# Stepwise changes to a nanobody against a Bacteroidota HPt domain-containing protein

Target, an HPt domain-containing protein from a Bacteroidota bacterium: MGVINKVQFTETFQYFDNEIVVEIIDIFLNEYPKRIEDLTKSINDVDYDNLKFNSHSIKGVIANFVAPDVEHQAKELEMMGSEKNMDGVNELFESFKISSAALVEELRELKEQYI

Starting nanobody, numbered sequentially along the chain: QVQLQESGGGLVQAGGSLRLSCAASGSISEYQLLGWYRQAPGKEREFVAGILRFGLAFYADSVKGRFTISRDNAKNTVYLQMNSLKPEDTAVYYCAVESRSGKKKNYRNPESYAYWGQGTQVTVSS

Folding the sequences together gives this model.
Amino acid sequence: MGVINKVQFTETFQYFDNEIVVEIIDIFLNEYPKRIEDLTKSINDVDYDNLKFNSHSIKGVIANFVAPDVEHQAKELEMMGSEKNMDGVNELFESFKISSAALVEELRELKEQYI
Amino acid sequence: QVQLQESGGGLVQAGGSLRLSCAASGSISEYQLLGWYRQAPGKEREFVAGILRFGLAFYADSVKGRFTISRDNAKNTVYLQMNSLKPEDTAVYYCAVESRSGKKKNYRNPESYAYWGQGTQVTVSS
């Protein structure tokens, strides 16, 4: 069971040449490790503002790929930053890393359909 | 119909910064792809930056790391923050909104865009 709604993914990206879809995916895949690093640092430093900012940013990018459960977890992390509340953040972030890694792997597979 | 008006251009010394704004007369929230293009005298219009509806941005190699595109759907506005400007960045800058036709789009191809602003001049002196 994947995290991407593949019907809606196809509907979203039907307006783009295959080369463009591949490039859009590759931008996220290349940025993903740094985005996780920045979230990790925000949590370790108890940096509410950066937790909010970095979570909001990755949430927006994930929305483009139609992965609603992963997007919701990013929103929960953003809310923790907004509310200045780290209770349960480590459990949520570990779950988010698992689901966002699944998103990364699904995007690698979907990309093959556009090459 | 969407009408676009760029602002924020001007004369700046190399190494300087400018922020371009593009105000739309109608809603841009329904458009997936927005972009900035530029055209220097005697050259073809070239892609600078593009942005998807929810914020995924991408750039021409020549501006990557120096320019940042953003969009504010609620304000119907697209921005281009230009840092570390070079004389080679001298051009008229145009914002653009995707065509609503159902054909495949290439963000590097101006024909993928239906609505264009009048342009704003950016001049970078050495």

All structures, and all judgments of whether a change strengthened, weakened or maintained binding, were computed rather than measured.

## Round 1: Phe54Leu + Ala57Val + Tyr107Asp

In the nanobody's CDR2, Phe54 lay against target Ala63 and Ala57 grazed target Ile27; in CDR3, Tyr107 contacted target Ile20 and hydrogen-bonded to Glu23. The variant was a poorer predicted binder than the starting design, which remained the incumbent. It could not be docked reliably. Asp107 may have repelled Glu23, although no change was isolated.

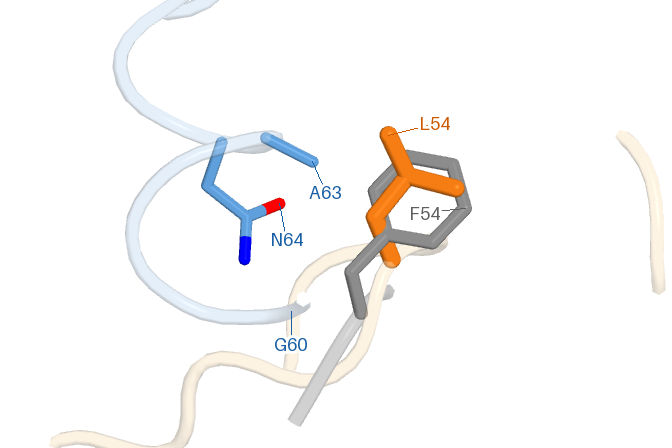
Phe54Leu beside target Gly60, Ala63 and Asn64, with the old side chain gray, the new one orange and target residues blue. Throughout, dashed lines are the polar contacts of just the one model drawn; only those that persist from model to model count as bonds in the text.

## Round 2: Phe54Ser

The Phe54 ring, resting on target Ala63, was now replaced on its own. This was predicted to be deleterious, and the binding mode became uncertain. Serine probably offered too little nonpolar surface to cover this part of the target helix.

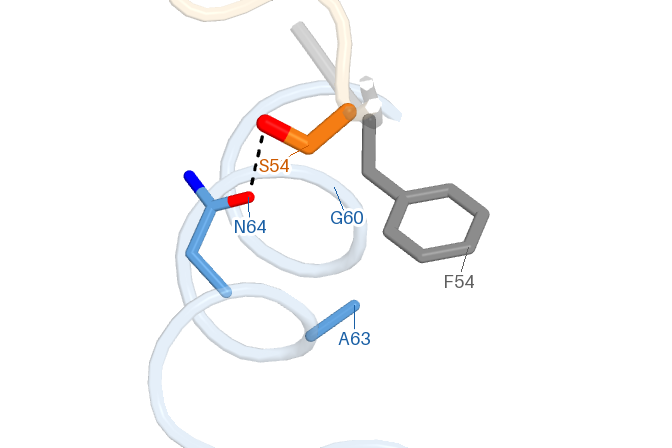
Phe54Ser with target Gly60, Ala63 and Asn64.

## Round 3: Leu52Lys

CDR2 residue Leu52 sat against target Phe16, Ile24 and Asn64. The lysine variant underperformed in silico and had no dependable pose. Burying a charge among largely hydrophobic neighbors was the likely cost.

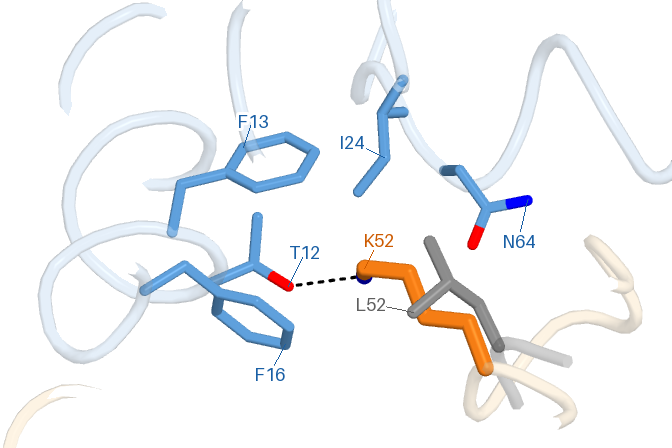
Leu52Lys with target Phe16, Ile24 and Asn64.

## Round 4: Leu56Asp + Asn106Phe + Arg108Leu

Leu56 contacted target Ile24 and Val61, Asn106 touched target Ile20, and Arg108 formed a salt bridge with target Glu23. Together the changes were expected to hurt, and no convincing complex emerged. Removing the salt bridge and placing a charge near hydrophobic residues could each have contributed.

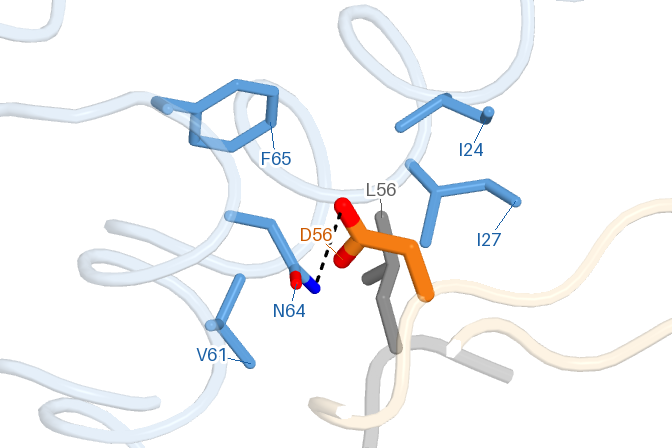
Leu56Asp with target Ile24, Ile27, Val61 and Phe65.

## Round 5: Lys104Leu + Tyr107Trp + Arg108Tyr

In CDR3, Lys104 lay along target Phe16 and Asp17, while Tyr107 and Arg108 both engaged target Glu23. The combination was predicted to be harmful. Its placement was unresolved, but losing positive charge beside an acidic surface was a plausible cause.

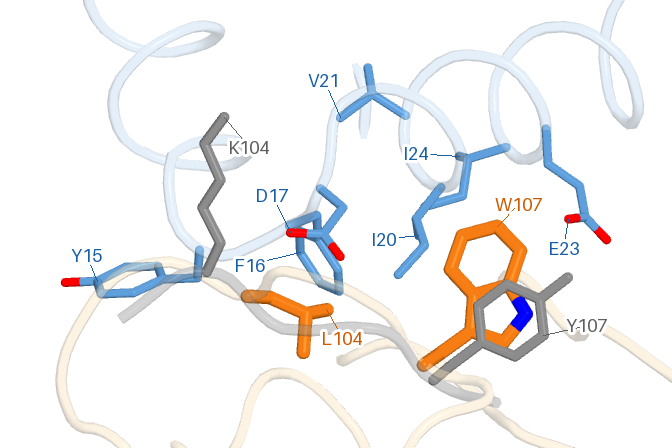
Lys104Leu + Tyr107Trp, overlaid on the incumbent's pose, with target Phe16, Asp17, Ile20 and Glu23.

## Round 6: Leu33Lys + Leu52Met + Tyr107Arg

Leu33 of CDR1 and Leu52 both contacted target Phe16, and Tyr107 spanned target Ile20 and Glu23. A poorer predicted binder resulted. Without a trustworthy pose, the loss could not be traced to any one change.

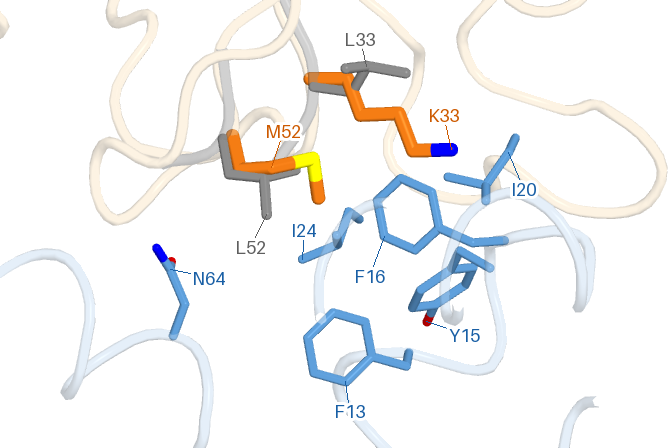
Leu33Lys + Leu52Met, overlaid on the incumbent's pose, with target Phe16, Ile24 and Asn64.

## Round 7: Leu33Asn

This change alone replaced the CDR1 leucine touching target Phe16. It was predicted to be neutral, so the incumbent stood. Asn33 made no persistent contact, while Lys104 gained a hydrogen bond to the backbone of target Gln14. The leucine contact was apparently dispensable, or its loss was offset.

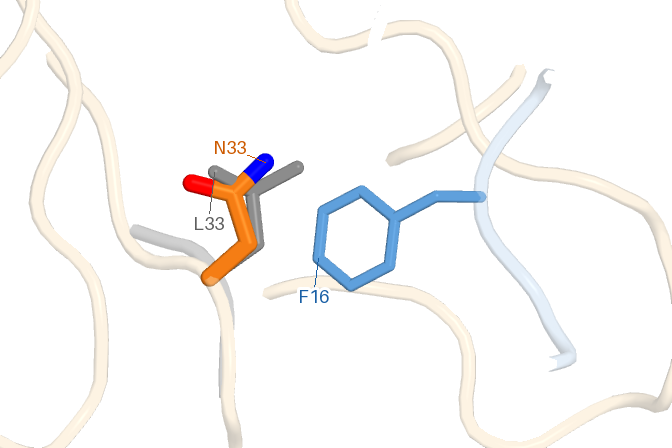
Leu33Asn with target Phe16.

## Round 8: Phe54Asn + Leu56Phe + Lys105Arg

Phe54 contacted target Ala63, and Leu56 target Ile24 and Val61. Lys105 rested on target Tyr15 and formed main-chain hydrogen bonds with Tyr15 and Asp17. The variant underperformed in silico, with no reliable docking. Losing the ring at position 54 may have contributed, as in round 2.

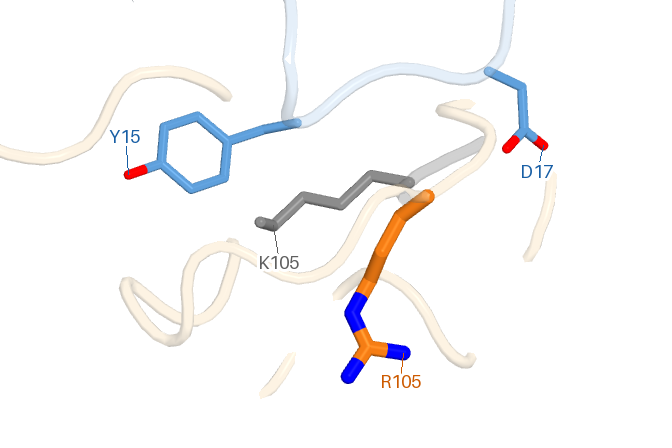
Lys105Arg, overlaid on the incumbent's pose, with target Tyr15 and Asp17.

## Round 9: Leu56Glu

An acidic residue replaced the leucine lying on target Ile24 and Val61. The change was predicted to be harmless but brought no gain and was not kept. Glu56 only brushed target Ile24, Ile27, Val61 and Asn64. However, nanobody Phe58 settled onto Ile24, and Lys104 reached target Tyr15 and the Gln14 backbone, perhaps compensating.

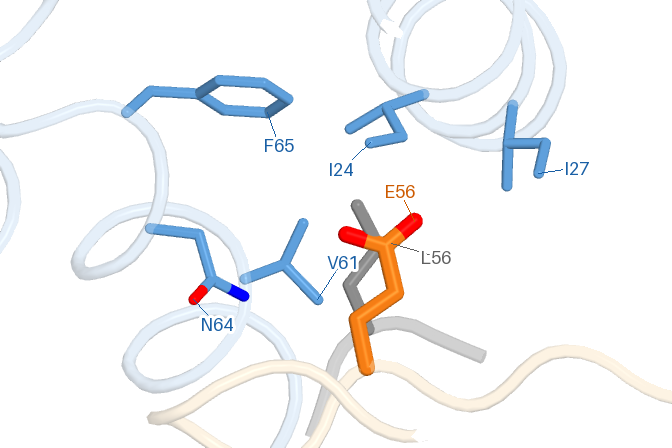
Leu56Glu with target Ile24, Ile27, Val61 and Asn64.

## Round 10: Phe58Leu

Phe58, on the CDR2 flank, made only glancing contact with target Ile27. The variant was a far better predicted binder and became the incumbent. Leu58 lightly touched target Ile24 and Ile27, Phe54 gained contact with target Gly60, and Lys104 hydrogen-bonded to the target Gln14 backbone. The smaller side chain may have let CDR2 seat more closely, since its own contacts hardly explained so large a gain.

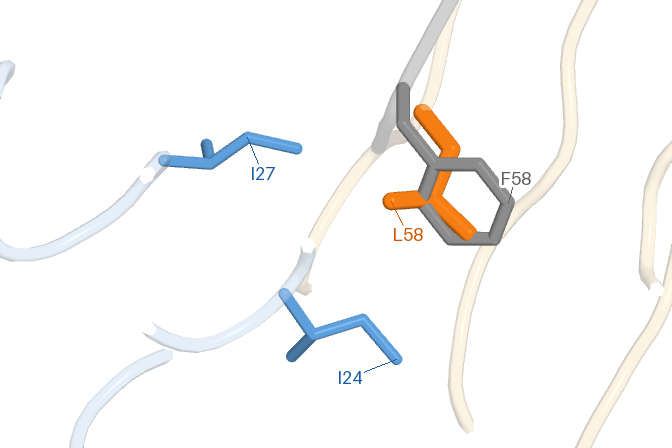
Phe58Leu with target Ile24 and Ile27.

## Round 11: Tyr107Gly

In the new incumbent, Tyr107 covered target Ile20 and Glu23 and hydrogen-bonded to the latter. Removing its side chain was predicted to be strongly deleterious. Gly107 scarcely reached Ile20, and although Asn106 gained contact with target Asp17, Lys104 lost its hydrogen bonds to the backbone of target Gln14 and Phe16. Glycine probably both uncovered Ile20 and loosened CDR3.

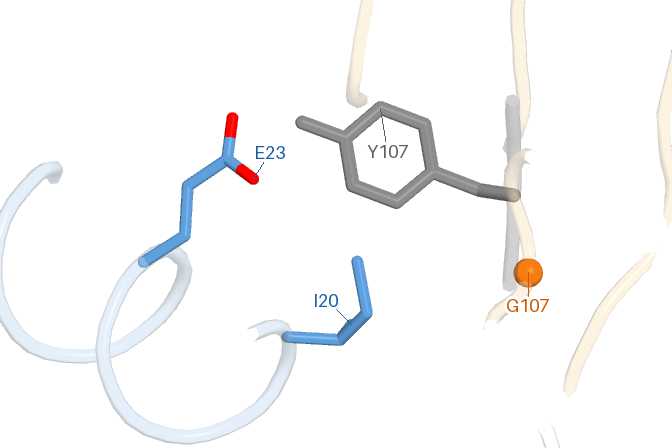
Tyr107Gly with target Ile20 and Glu23.

## Round 12: Lys105Tyr

Lys105 leaned on target Tyr15 and paired its backbone with those of Tyr15 and Asp17. Tyrosine here was expected to hurt considerably. Tyr105 kept these interactions and added target Phe16, and Leu56 reached target Asn64. However, Phe54 left target Gly60, and Lys104 lost its bonds to the Gln14 and Phe16 backbone. In this sequence context, the ring may have been accommodated at the expense of other contacts.

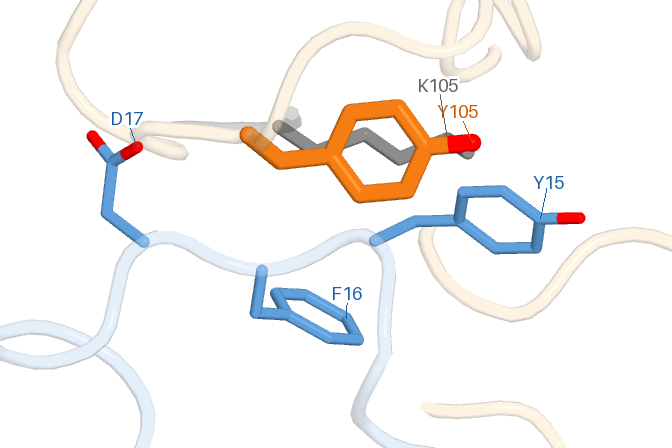
Lys105Tyr with target Tyr15, Phe16 and Asp17.

## Round 13: Lys105Tyr + Tyr107Phe + Arg108Tyr

Lys105 adjoined target Tyr15, Tyr107 covered target Ile20 and bonded to Glu23, and Arg108 supplied the salt bridge to Glu23. This set underperformed in silico. Tyr105 again reached target Phe16, Phe107 retained Ile20, and Tyr108 contacted Ile20 and hydrogen-bonded to Glu23. Leu58 gained contact with target Ile27 and Asn106 a bond to Asp17, while Lys104 lost its bond to the Phe16 backbone. An uncharged tyrosine may have been an inadequate replacement for the salt bridge.

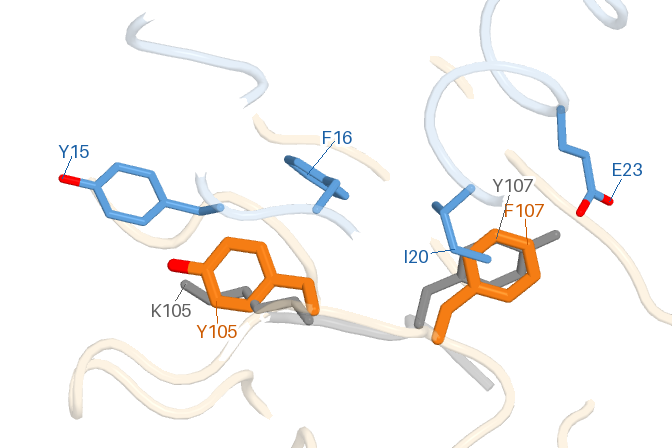
Lys105Tyr + Tyr107Phe with target Tyr15, Phe16, Ile20 and Glu23.

## Round 14: Leu33Ile + Lys105Tyr + Tyr107Phe

Leu33 had no stable target contact in the incumbent, Lys105 lay on target Tyr15, and Tyr107 engaged target Ile20 and Glu23. The combination was predicted to be beneficial, and all three changes were carried forward. Ile33 and Tyr105 both contacted target Phe16, and Phe107 kept Ile20 but gave up Glu23. Lys104 again lost its bond to the Phe16 backbone. In CDR2, the Gly55 backbone bonded to target Asn64, Leu56 reached Ile27, and Leu58 reached Glu23.

Compared with round 13, this variant had Ile33 and retained Arg108. Fuller enclosure of Phe16, the intact salt bridge or both could have explained the difference.

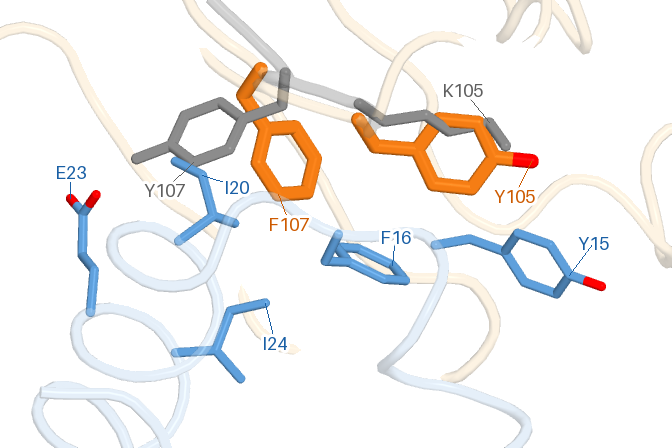
Lys105Tyr + Tyr107Phe with target Tyr15, Phe16, Ile20 and Glu23.

## Round 15: Leu52His + Phe54Ile + Arg108Glu

Leu52 contacted target Phe16, Ile24 and Asn64; Phe54 covered target Gly60, Ala63 and Asn64; and Arg108 paired with target Glu23. The variant was a much poorer predicted binder and lacked a credible pose. Charge reversal opposite Glu23 and disturbed CDR2 packing were both possible causes.

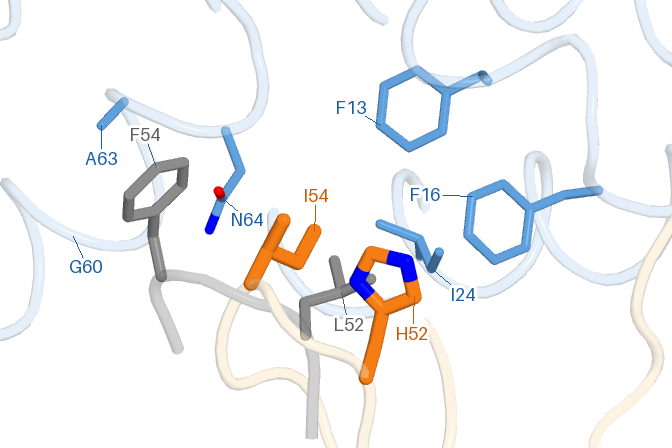
Leu52His + Phe54Ile with target Phe16, Ile24, Gly60, Ala63 and Asn64.

## Round 16: Phe54Asn

Besides covering target Gly60, Ala63 and Asn64, Phe54 hydrogen-bonded to Asn64 through its backbone. Asparagine was predicted to be very harmful. Asn54 touched and bonded to Asn64 but left Gly60 and Ala63. Leu52 and Gly55 also disengaged from Asn64, and Leu56 from target Phe65. A polar contact apparently could not replace a broad ring lying over small helix residues.

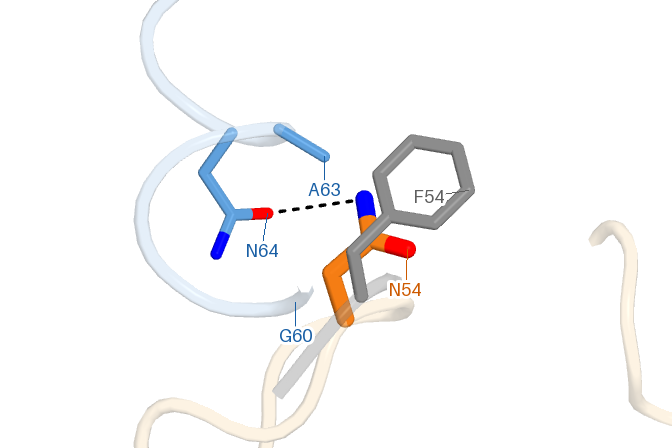
Phe54Asn with target Gly60, Ala63 and Asn64.

## Round 17: Leu34Met

Leu34, in CDR1, had no consistent contact with the target. The methionine variant outperformed the incumbent in silico and replaced it. Met34 had no such contact either, so the interface did not explain the gain; altered packing within the nanobody was one possibility.

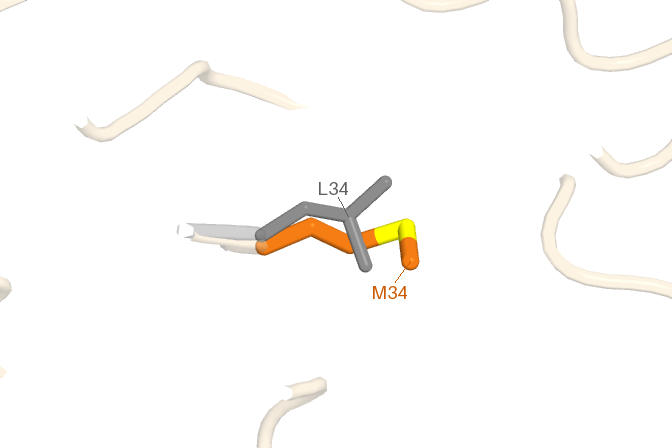
Leu34Met, with no target residue near enough to be drawn.

## Round 18: Gly55Leu + Gly102Asp + Asn106Val

The Gly55 backbone bonded to target Asn64, and Gly102 in CDR3 had no lasting target contact. Asn106 touched target Ile20 and hydrogen-bonded to Asp17 and Glu19. These changes were expected to hurt severely, and the complex could not be modelled with confidence. Valine lacks asparagine's hydrogen-bonding side chain, and replacing the glycines may have strained the loops, but these effects were not separable.

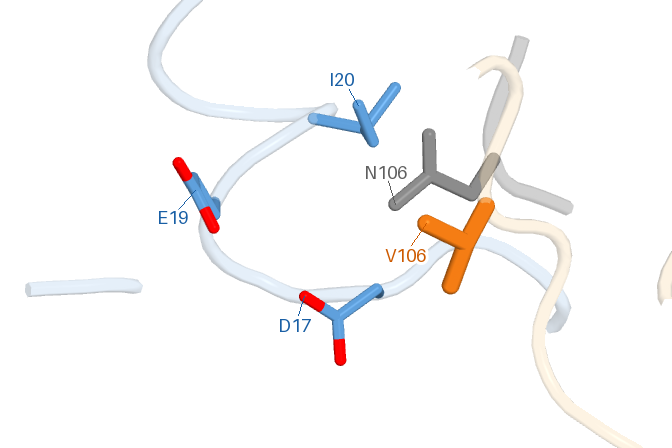
Asn106Val with target Asp17, Glu19 and Ile20.

## Final design

The best design was that of round 17, carrying Leu33Ile + Leu34Met + Phe58Leu + Lys105Tyr + Tyr107Phe. It was a far better predicted binder than the starting nanobody, and its interface was modelled with confidence.

Final sequence: QVQLQESGGGLVQAGGSLRLSCAASGSISEYQIMGWYRQAPGKEREFVAGILRFGLALYADSVKGRFTISRDNAKNTVYLQMNSLKPEDTAVYYCAVESRSGKKYNFRNPESYAYWGQGTQVTVSS

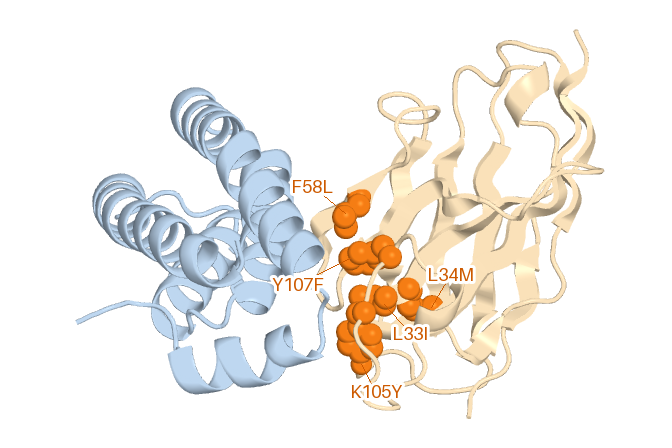
The final complex, with the target pale blue, the nanobody pale orange and side chains differing from the start as orange spheres.

## What the predictions favored

The predictions favored hydrophobic CDR2 side chains against the target's helices. Nanobody Phe54 covered target Gly60, Ala63 and Asn64, and Leu52 lay among Phe16, Ile24 and Asn64. Leucine was strongly preferred to phenylalanine at position 58, beside target Ile27. Leu56 contacted Ile24, Ile27, Val61 and Phe65, though this position had tolerated glutamate in the starting design.

In CDR3, the favored arrangement paired the backbone of position 105 with target Tyr15 and Asp17 and placed an aromatic ring at position 107 over Ile20. The target's acidic residues were met by nanobody Lys104, Asn106 and Arg108, although none of these was changed in isolation. Ile33 and Tyr105 helped enclose target Phe16, but Tyr105 was favored only alongside Ile33, Phe107 and Arg108. Methionine was preferred at position 34, outside the interface.

The predictions argued against small polar residues at position 54, lysine at 52, glycine at 107 and Lys105Tyr on its own. Every combination that removed Arg108 also underperformed in silico, suggesting that the positive charge opposite target Glu23 was worth keeping.